# Editing a minibinder against a Spirosoma DUF4347 protein

The target was a DUF4347 domain-containing protein from Spirosoma.

Target sequence: MESVSIHLFDGIDKNFAKLYNLDDGRKVNYMTTYKNLIPFGMPAGDVVRWIKQQIGSNKIHILRIVAHGDSGAFFLGKVYNVDNIYEWWTLRGCFDSAARVELHSCAIASETALHTNMLQPGATIKRGRYSGNTEGNGVKFMRYLASAVNAKVIAPIDDHLVGSNKWSLYSAAMSNSVTVYPNGTIETQALNPMVAD

Starting binder sequence: MSKIEKVVESFKKFKNVLAVYLLPAFKDRDDPGGLYSRVFVAYIDADDGEQKLAILKVRVDEENPEAVRALKARLEKWDE

The predicted pose of the binder on its target:
Amino acid sequence: MESVSIHLFDGIDKNFAKLYNLDDGRKVNYMTTYKNLIPFGMPAGDVVRWIKQQIGSNKIHILRIVAHGDSGAFFLGKVYNVDNIYEWWTLRGCFDSAARVELHSCAIASETALHTNMLQPGATIKRGRYSGNTEGNGVKFMRYLASAVNAKVIAPIDDHLVGSNKWSLYSAAMSNSVTVYPNGTIETQALNPMVAD
Amino acid sequence: MSKIEKVVESFKKFKNVLAVYLLPAFKDRDDPGGLYSRVFVAYIDADDGEQKLAILKVRVDEENPEAVRALKARLEKWDE
Repeated sequence: MESVSIHLFDGIDKNFAKLYNLDDGRKVNYMTTYKNLIPFGMPAGDVVRWIKQQIGSNKIHILRIVAHGDSGAFFLGKVYNVDNIYEWWTLRGCFDSAARVELHSCAIASETALHTNMLQPGATIKRGRYSGNTEGNGVKFMRYLASAVNAKVIAPIDDHLVGSNKWSLYSAAMSNSVTVYPNGTIETQALNPMVAD
Repeated sequence: MSKIEKVVESFKKFKNVLAVYLLPAFKDRDDPGGLYSRVFVAYIDADDGEQKLAILKVRVDEENPEAVRALKARLEKWDE
């Protein structure tokens, strides 16, 4: 039994498809990595089944998701939020004791939604807000996900840049992150390096 | 049919819209008197033929705000 990594990229964005193609799994610690480009419309059950098929009897150490998002929601083939994230429940027991879910999606942990108009030109990274409110839209979602899969969840408060080259993805650093544990503990970190281990 | 439901249905009428997702309503700090929802619209962009995702923050009591009009204008290019 070994620990493995799972990298999921939402296929609706061609830039994420490029990152998927460049991703060689960052084998710094020689951890086997399985990756998938999730097509539009894929049900949660199919995502979960694919994950289980790859890992077999092994345990997930890192589940890395690269997807568009806003406060309390991400789009990975379809929208996930507090109402439907329970669909991932069958991943309970698939994570090792130190495992993490990384949400490389803008503003997940923010109490406020950052995107008011998708058509506005946006060169500026928008800042989110987290004031310690555990019932805020973003952290509430993260608690549901952490509870559903029984693994800690890490996500950014602000817009999160996922670069077009593999070094940005491989650094995996996340500015202004929140970590939510299955037991309800919450931590913040101004810079989370999230070094592949 | 509520105004936000009309917005959702109006997006579904476009041939190049793949899906529309209405998220639960929330109160927004930037307008504390207002109740908002987020609407995710997956569509095929007329400019490059590629799948795209739009994320809108829409006041639930507002049927035709700027963001909705702007996205509809983009969606209408599919028929040009």

All structures and changes in binding described here were predicted by computation, and none was measured.

## 1. K52I

K52I underperformed the starting design in silico by a large margin. The binder's K52, on strand 3, had only grazed the target's I12, yet with isoleucine there the complex could not be modelled with confidence. Trading a flexible, charged side chain for a branched, hydrophobic one might seem reasonable beside I12, and so faint a contact does not explain the size of the loss.

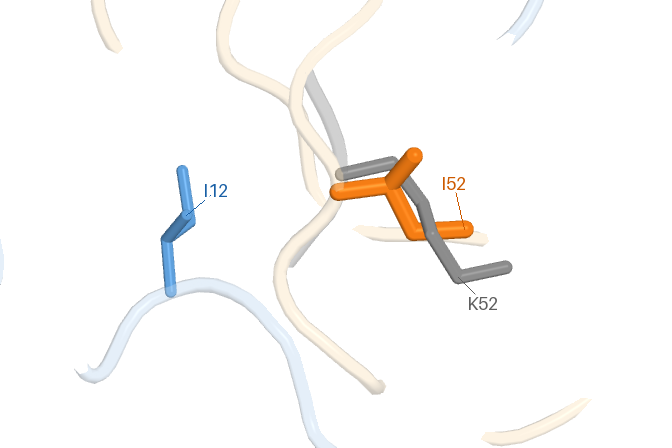
K52I near the target's I12, with the old side chain in gray, the new one in orange and target residues in blue. Each close-up shows one of several predicted models, with close polar atoms joined by dashes; a bond that most other predictions lack is treated as absent in the text.

## 2. F40Y

Predicted binding was weaker with F40Y. The binder's F40, on strand 2, rested against the target's F75 and V79, and tyrosine kept the same partners. The only chemical difference is a hydroxyl at the tip of the ring. A polar group costs energy to bury unless it finds a hydrogen-bond partner, and none appeared, which may account for the loss.

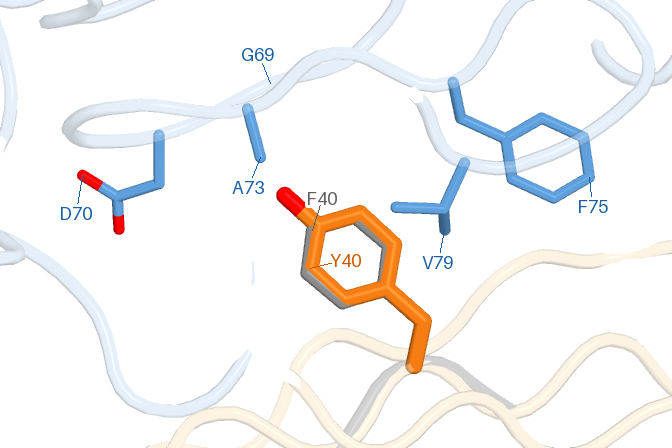
The binder's F40Y with target residues G69, D70, A73, F75 and V79.

## 3. E50K

E50K came out far behind in the prediction. In the starting design, E50 on binder strand 3 lay against the target's K14 and formed a salt bridge with it. The lysine variant had no reliable bound arrangement. Reversing the charge removed the basis for that bridge and could also have set two positive groups against each other.

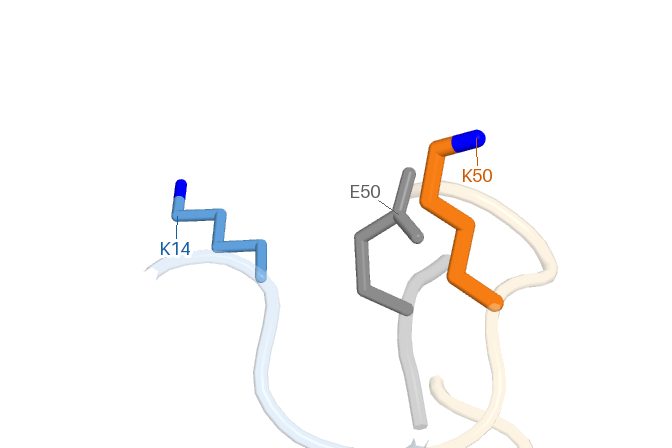
E50K beside the target's K14.

## 4. E50V

E50V was also predicted to be strongly deleterious, and its placement on the target was uncertain. Valine is uncharged, so repulsion from the target's K14 cannot explain both edits at this position. What they shared was the removal of glutamate's negative charge, suggesting that the salt bridge helped to position the starting binder.

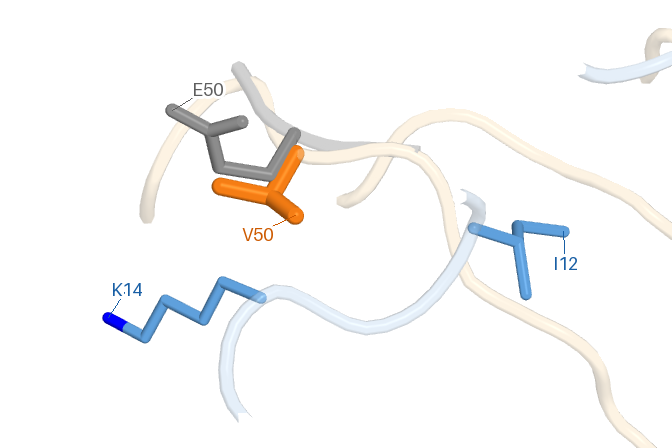
E50V with the target's I12 and K14.

## 5. A54G

A54G was predicted to be neutral, and the starting design remained the best design so far. The methyl group of A54, on binder strand 3, sat against the target's M118, whereas glycine kept only a faint contact. This small piece of hydrophobic packing apparently contributed little by itself.

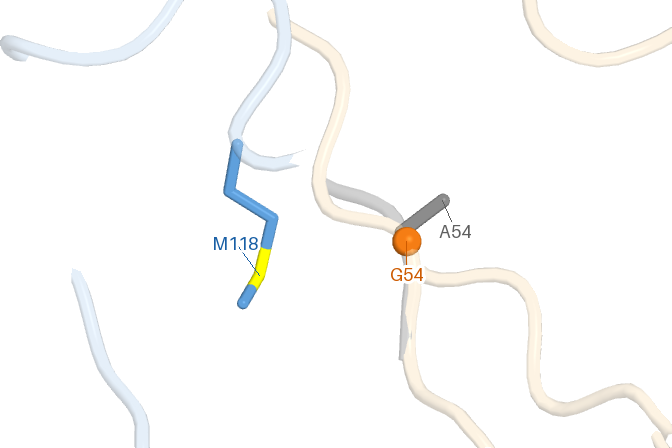
A54G next to the target's M118.

## 6. E66D

E66D made no appreciable difference in the prediction and was not kept. Neither glutamate nor aspartate at this position on binder helix 2 had a consistent contact with the target. Shortening a side chain while preserving its charge would be expected to matter little where it has no partner.

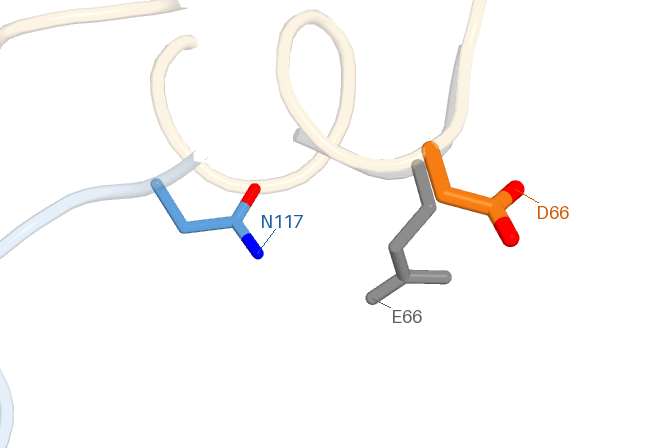
E66D, shown with the target's N117.

## 7. L53M

L53M brought a large predicted loss. From strand 3, the binder's L53 fitted against the target's I12, H68 and F75, but the methionine variant yielded no trustworthy model of the complex. Both residues are hydrophobic and similar in volume. Leucine is branched and compact, though, while methionine is longer and more flexible, so this site probably depended on shape as well as hydrophobicity.

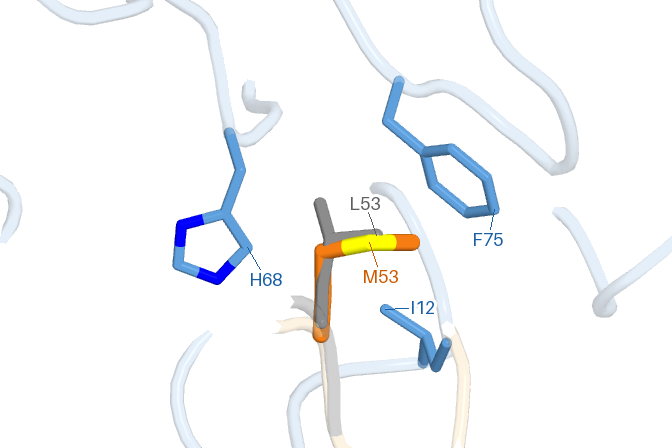
L53M among the target's I12, H68 and F75.

## 8. F40W

F40W outperformed the starting design in silico and became the best design so far. Tryptophan retained the binder phenylalanine's contacts with the target's F75 and V79 and also reached G69, A73 and F74. Elsewhere, the binder's K57 lost its packing against the target's T116.

The larger ring system probably filled space that phenylalanine had left open. This fits the tyrosine result too: tyrosine added a polar tip without gaining partners, whereas tryptophan added a broad, mostly nonpolar face that met more of the target.

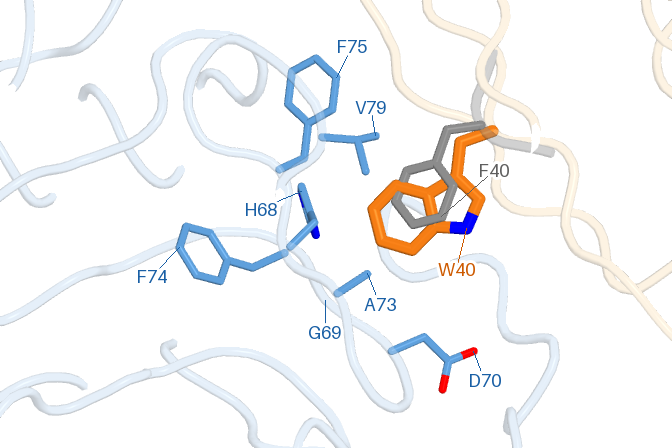
The binder's F40W with target residues H68, G69, D70, A73, F74, F75 and V79.

## 9. Y21E

Added to the W40 design, Y21E made predicted binding much weaker. The binder's Y21, on strand 1, had lain across the target's F75, K78 and V79; with glutamate, no dependable binding geometry emerged. A negative charge might look attractive near K78, but the edit also took an aromatic ring away from hydrophobic neighbours. That packing was likely worth more than any charge pairing on offer.

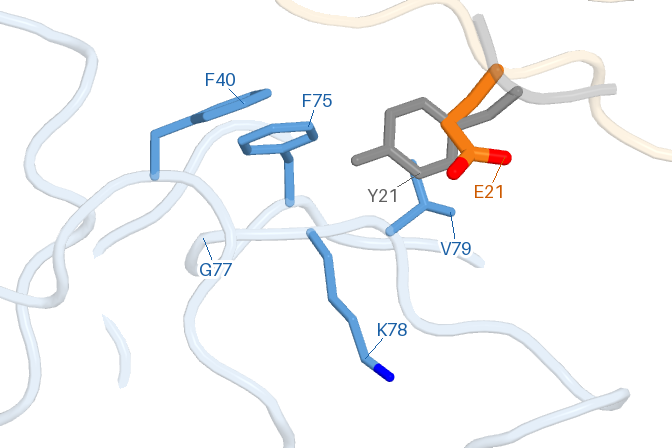
Y21E with the target's F40, F75, G77, K78 and V79.

## 10. W40H

W40H fell far behind the best design so far in the prediction. Tryptophan had covered the target's G69, A73, F74, F75 and V79, and the histidine variant could not be placed with confidence. Histidine is aromatic, but small and polar. Taken together, the residues tried at binder position 40 suggested that the site rewarded a large nonpolar surface and that a ring alone was not enough.

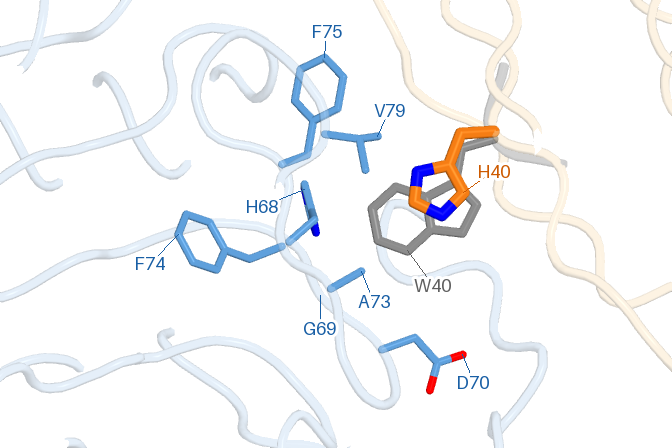
W40H, with the variant laid onto the earlier design's pose, beside the target's H68, G69, D70, A73, F74, F75 and V79.

## 11. F26Y

With F26Y, predicted binding was essentially unchanged, so the edit was not carried forward. In this binder loop, tyrosine leaned on the target's A113 just as phenylalanine had. The binder's K57 regained contact with the target's T116, while its R29 lost packing against the target's R129. The added hydroxyl seemed to be tolerated here without finding anything useful to do.

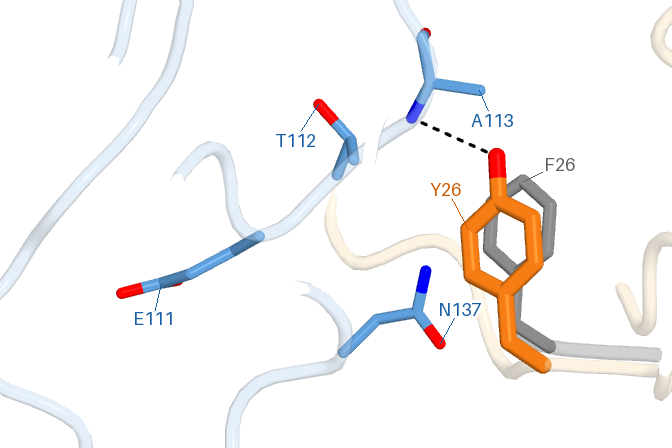
F26Y with the target's E111, T112, A113 and N137.

## 12. L18F

L18F was predicted to be highly deleterious. The binder's L18, on strand 1, packed against the target's own F40, and the edit left the bound arrangement unresolved. Two phenylalanines can pack well together, but only with enough room and a suitable angle. The larger, rigid ring may have crowded a site that leucine already filled.

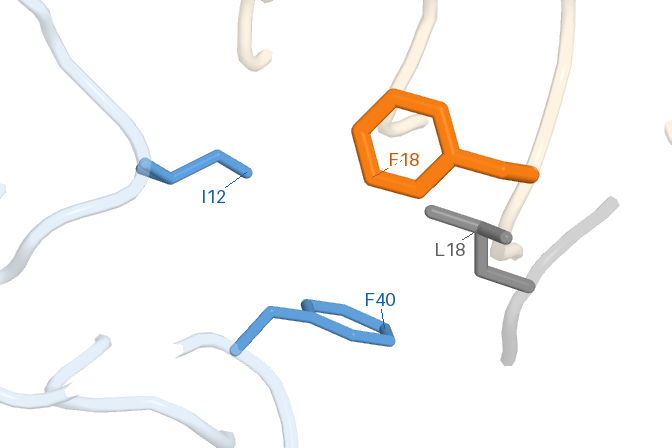
L18F near the target's I12 and F40.

## 13. A42M

A42M also produced a large predicted loss, with no credible model of the bound state. A42, on binder strand 2, had touched the same target residue, F40, using only a methyl group. Methionine probably demanded more space than was available. Along with L18F, this suggested that the binder already fitted closely around the target's F40.

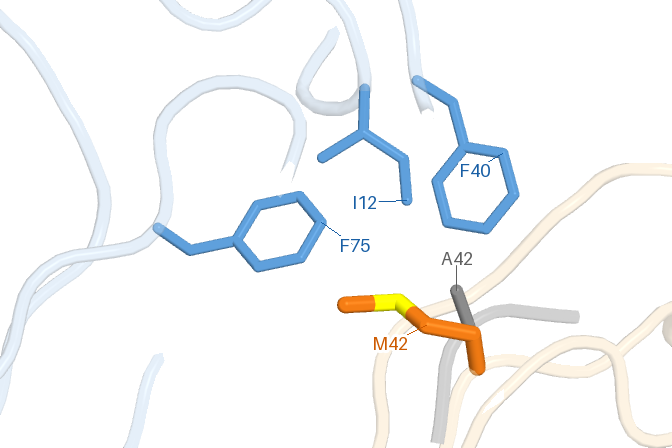
A42M with the target's I12, F40 and F75.

## 14. F26L

F26L came out ahead in the prediction and joined W40 in the best design so far. Leucine kept this binder loop's contact with the target's A113 and added one with N137. Its neighbours changed partners as well. The binder's K27 formed a backbone-to-backbone hydrogen bond with A113, and its R29 left the target's R129 to pack against R127 and hydrogen-bond to the backbone of G128. Farther away, the binder's I55 lost contact with the target's M118.

A smaller side chain may have let the loop settle more snugly than either phenylalanine or tyrosine allowed. The shift also ended a close approach between the positive charges of R29 and R129. These changes arrived together, so their separate contributions are unknown.

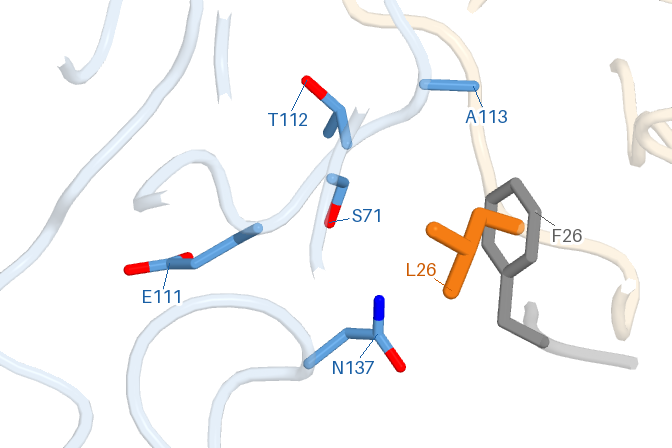
F26L with the target's S71, E111, T112, A113 and N137.

## 15. R38Q

R38Q underperformed the L26 and W40 design in silico. The binder's R38, on strand 2, had hydrogen-bonded to the backbone of the target's S71 and packed against A113. Glutamine kept the A113 contact but gave up S71, instead touching and hydrogen-bonding to the target's D70.

The binder's K27 also lost its backbone bond to A113, and its I55 stopped packing against the target's N117, although K57 picked up contact with T116. The new hydrogen bond apparently did not make up for the interactions that were lost.

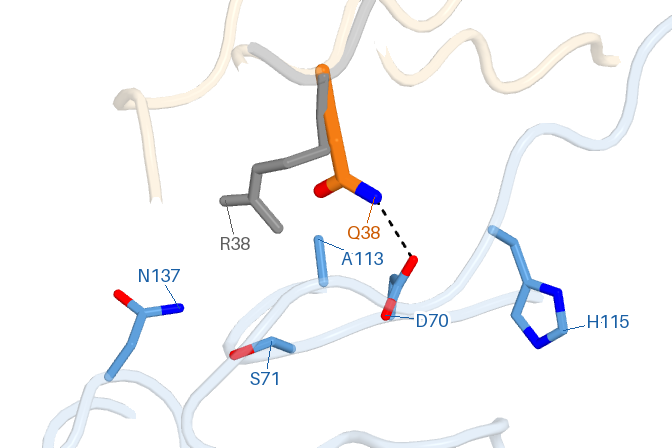
R38Q with the target's D70, S71, A113, H115 and N137.

## 16. L71I

L71I registered neither a clear predicted gain nor a loss, and leucine was retained. On binder helix 2, L71 rested against the target's M118, which isoleucine only brushed. As with A54G, loosening a single contact to M118 had little effect, suggesting that this part of the interface was fairly forgiving.

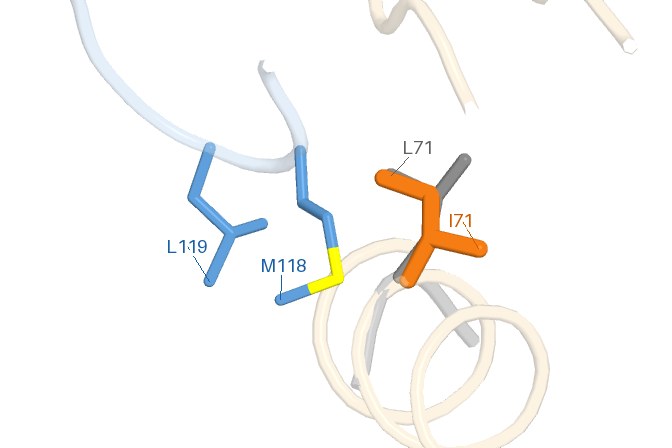
L71I beside the target's M118 and L119.

## 17. R38K

Predicted binding was weaker with R38K. Lysine packed against the target's D70 and A113 but did not reproduce arginine's hydrogen bond to the S71 backbone. The binder's I55 also lost both its backbone hydrogen bond and its packing with the target's N117.

Keeping the positive charge was therefore not sufficient. Both replacements at position 38 lost the S71 bond and disturbed contacts elsewhere, which suggests that arginine's reach and its flat, hydrogen-donating guanidinium group helped to hold this region in place.

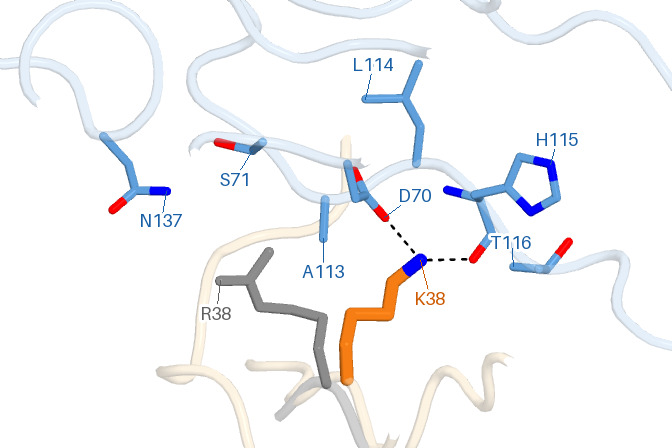
R38K with the target's D70, S71, A113, L114, H115, T116 and N137.

## 18. Q51M

Q51M was predicted to be neutral and was not adopted. Q51, on binder strand 3, made only marginal contact with the target's I12 and F40, while methionine packed against both. A hydrophobic side chain suits those neighbours, but the closer contact brought no clear benefit, for reasons the contacts do not reveal.

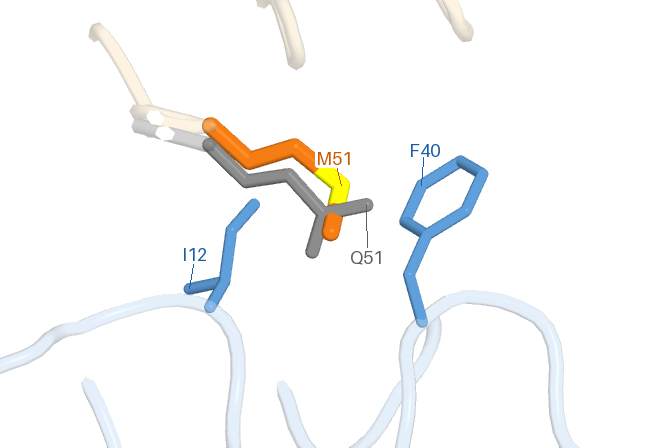
Q51M with the target's I12 and F40.

## The final design

The best design overall carried F26L + F40W. It came out far ahead of the starting design in the prediction, and its interface was modelled with confidence.

Final binder sequence: MSKIEKVVESFKKFKNVLAVYLLPALKDRDDPGGLYSRVWVAYIDADDGEQKLAILKVRVDEENPEAVRALKARLEKWDE

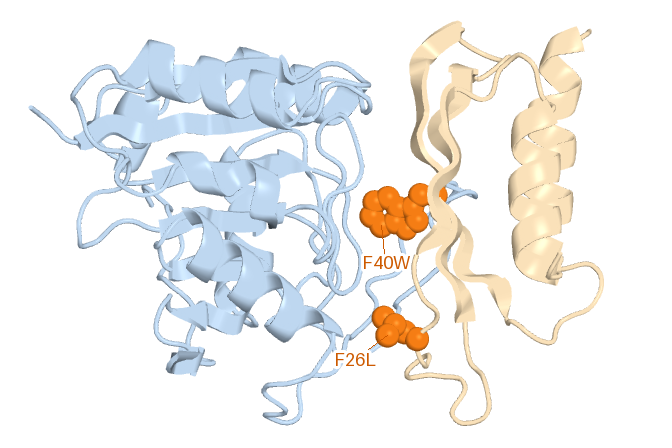
The whole final complex, with the target in pale blue, the binder in pale orange and the side chains that differ from the start as orange spheres.

## What this target wants from a binder

The predictions favored a closely fitted hydrophobic core around the target's F75 and V79. Tryptophan was the best residue tried at binder position 40, where it extended to G69, A73 and F74. It was supported by the aromatic Y21 against F75 and V79 and the branched L53 against I12, H68 and F75. Around the target's F40, the binder's L18, A19 and A42 supplied compact nonpolar side chains.

Near the target's A113, the predictions favored leucine over an aromatic ring at binder position 26, and arginine at 38 to reach the S71 backbone. Hydrogen bonds from the binder's K27, R29, I55 and K57 to the target's A113, G128, N117 and L114, respectively, accompanied this packing. Glutamate at 50 and lysine at 52 also appeared worth keeping, although they were tested only in the starting design and neither was among the final model's main contacts. Binder positions 51, 54, 66 and 71 tolerated the edits tried.

The predictions argued against smaller or more polar rings at binder position 40, an acid in place of Y21, and extra bulk at 18 or 42. They also cautioned against assuming that similar residues are interchangeable, since both methionine for L53 and lysine for R38 weakened predicted binding.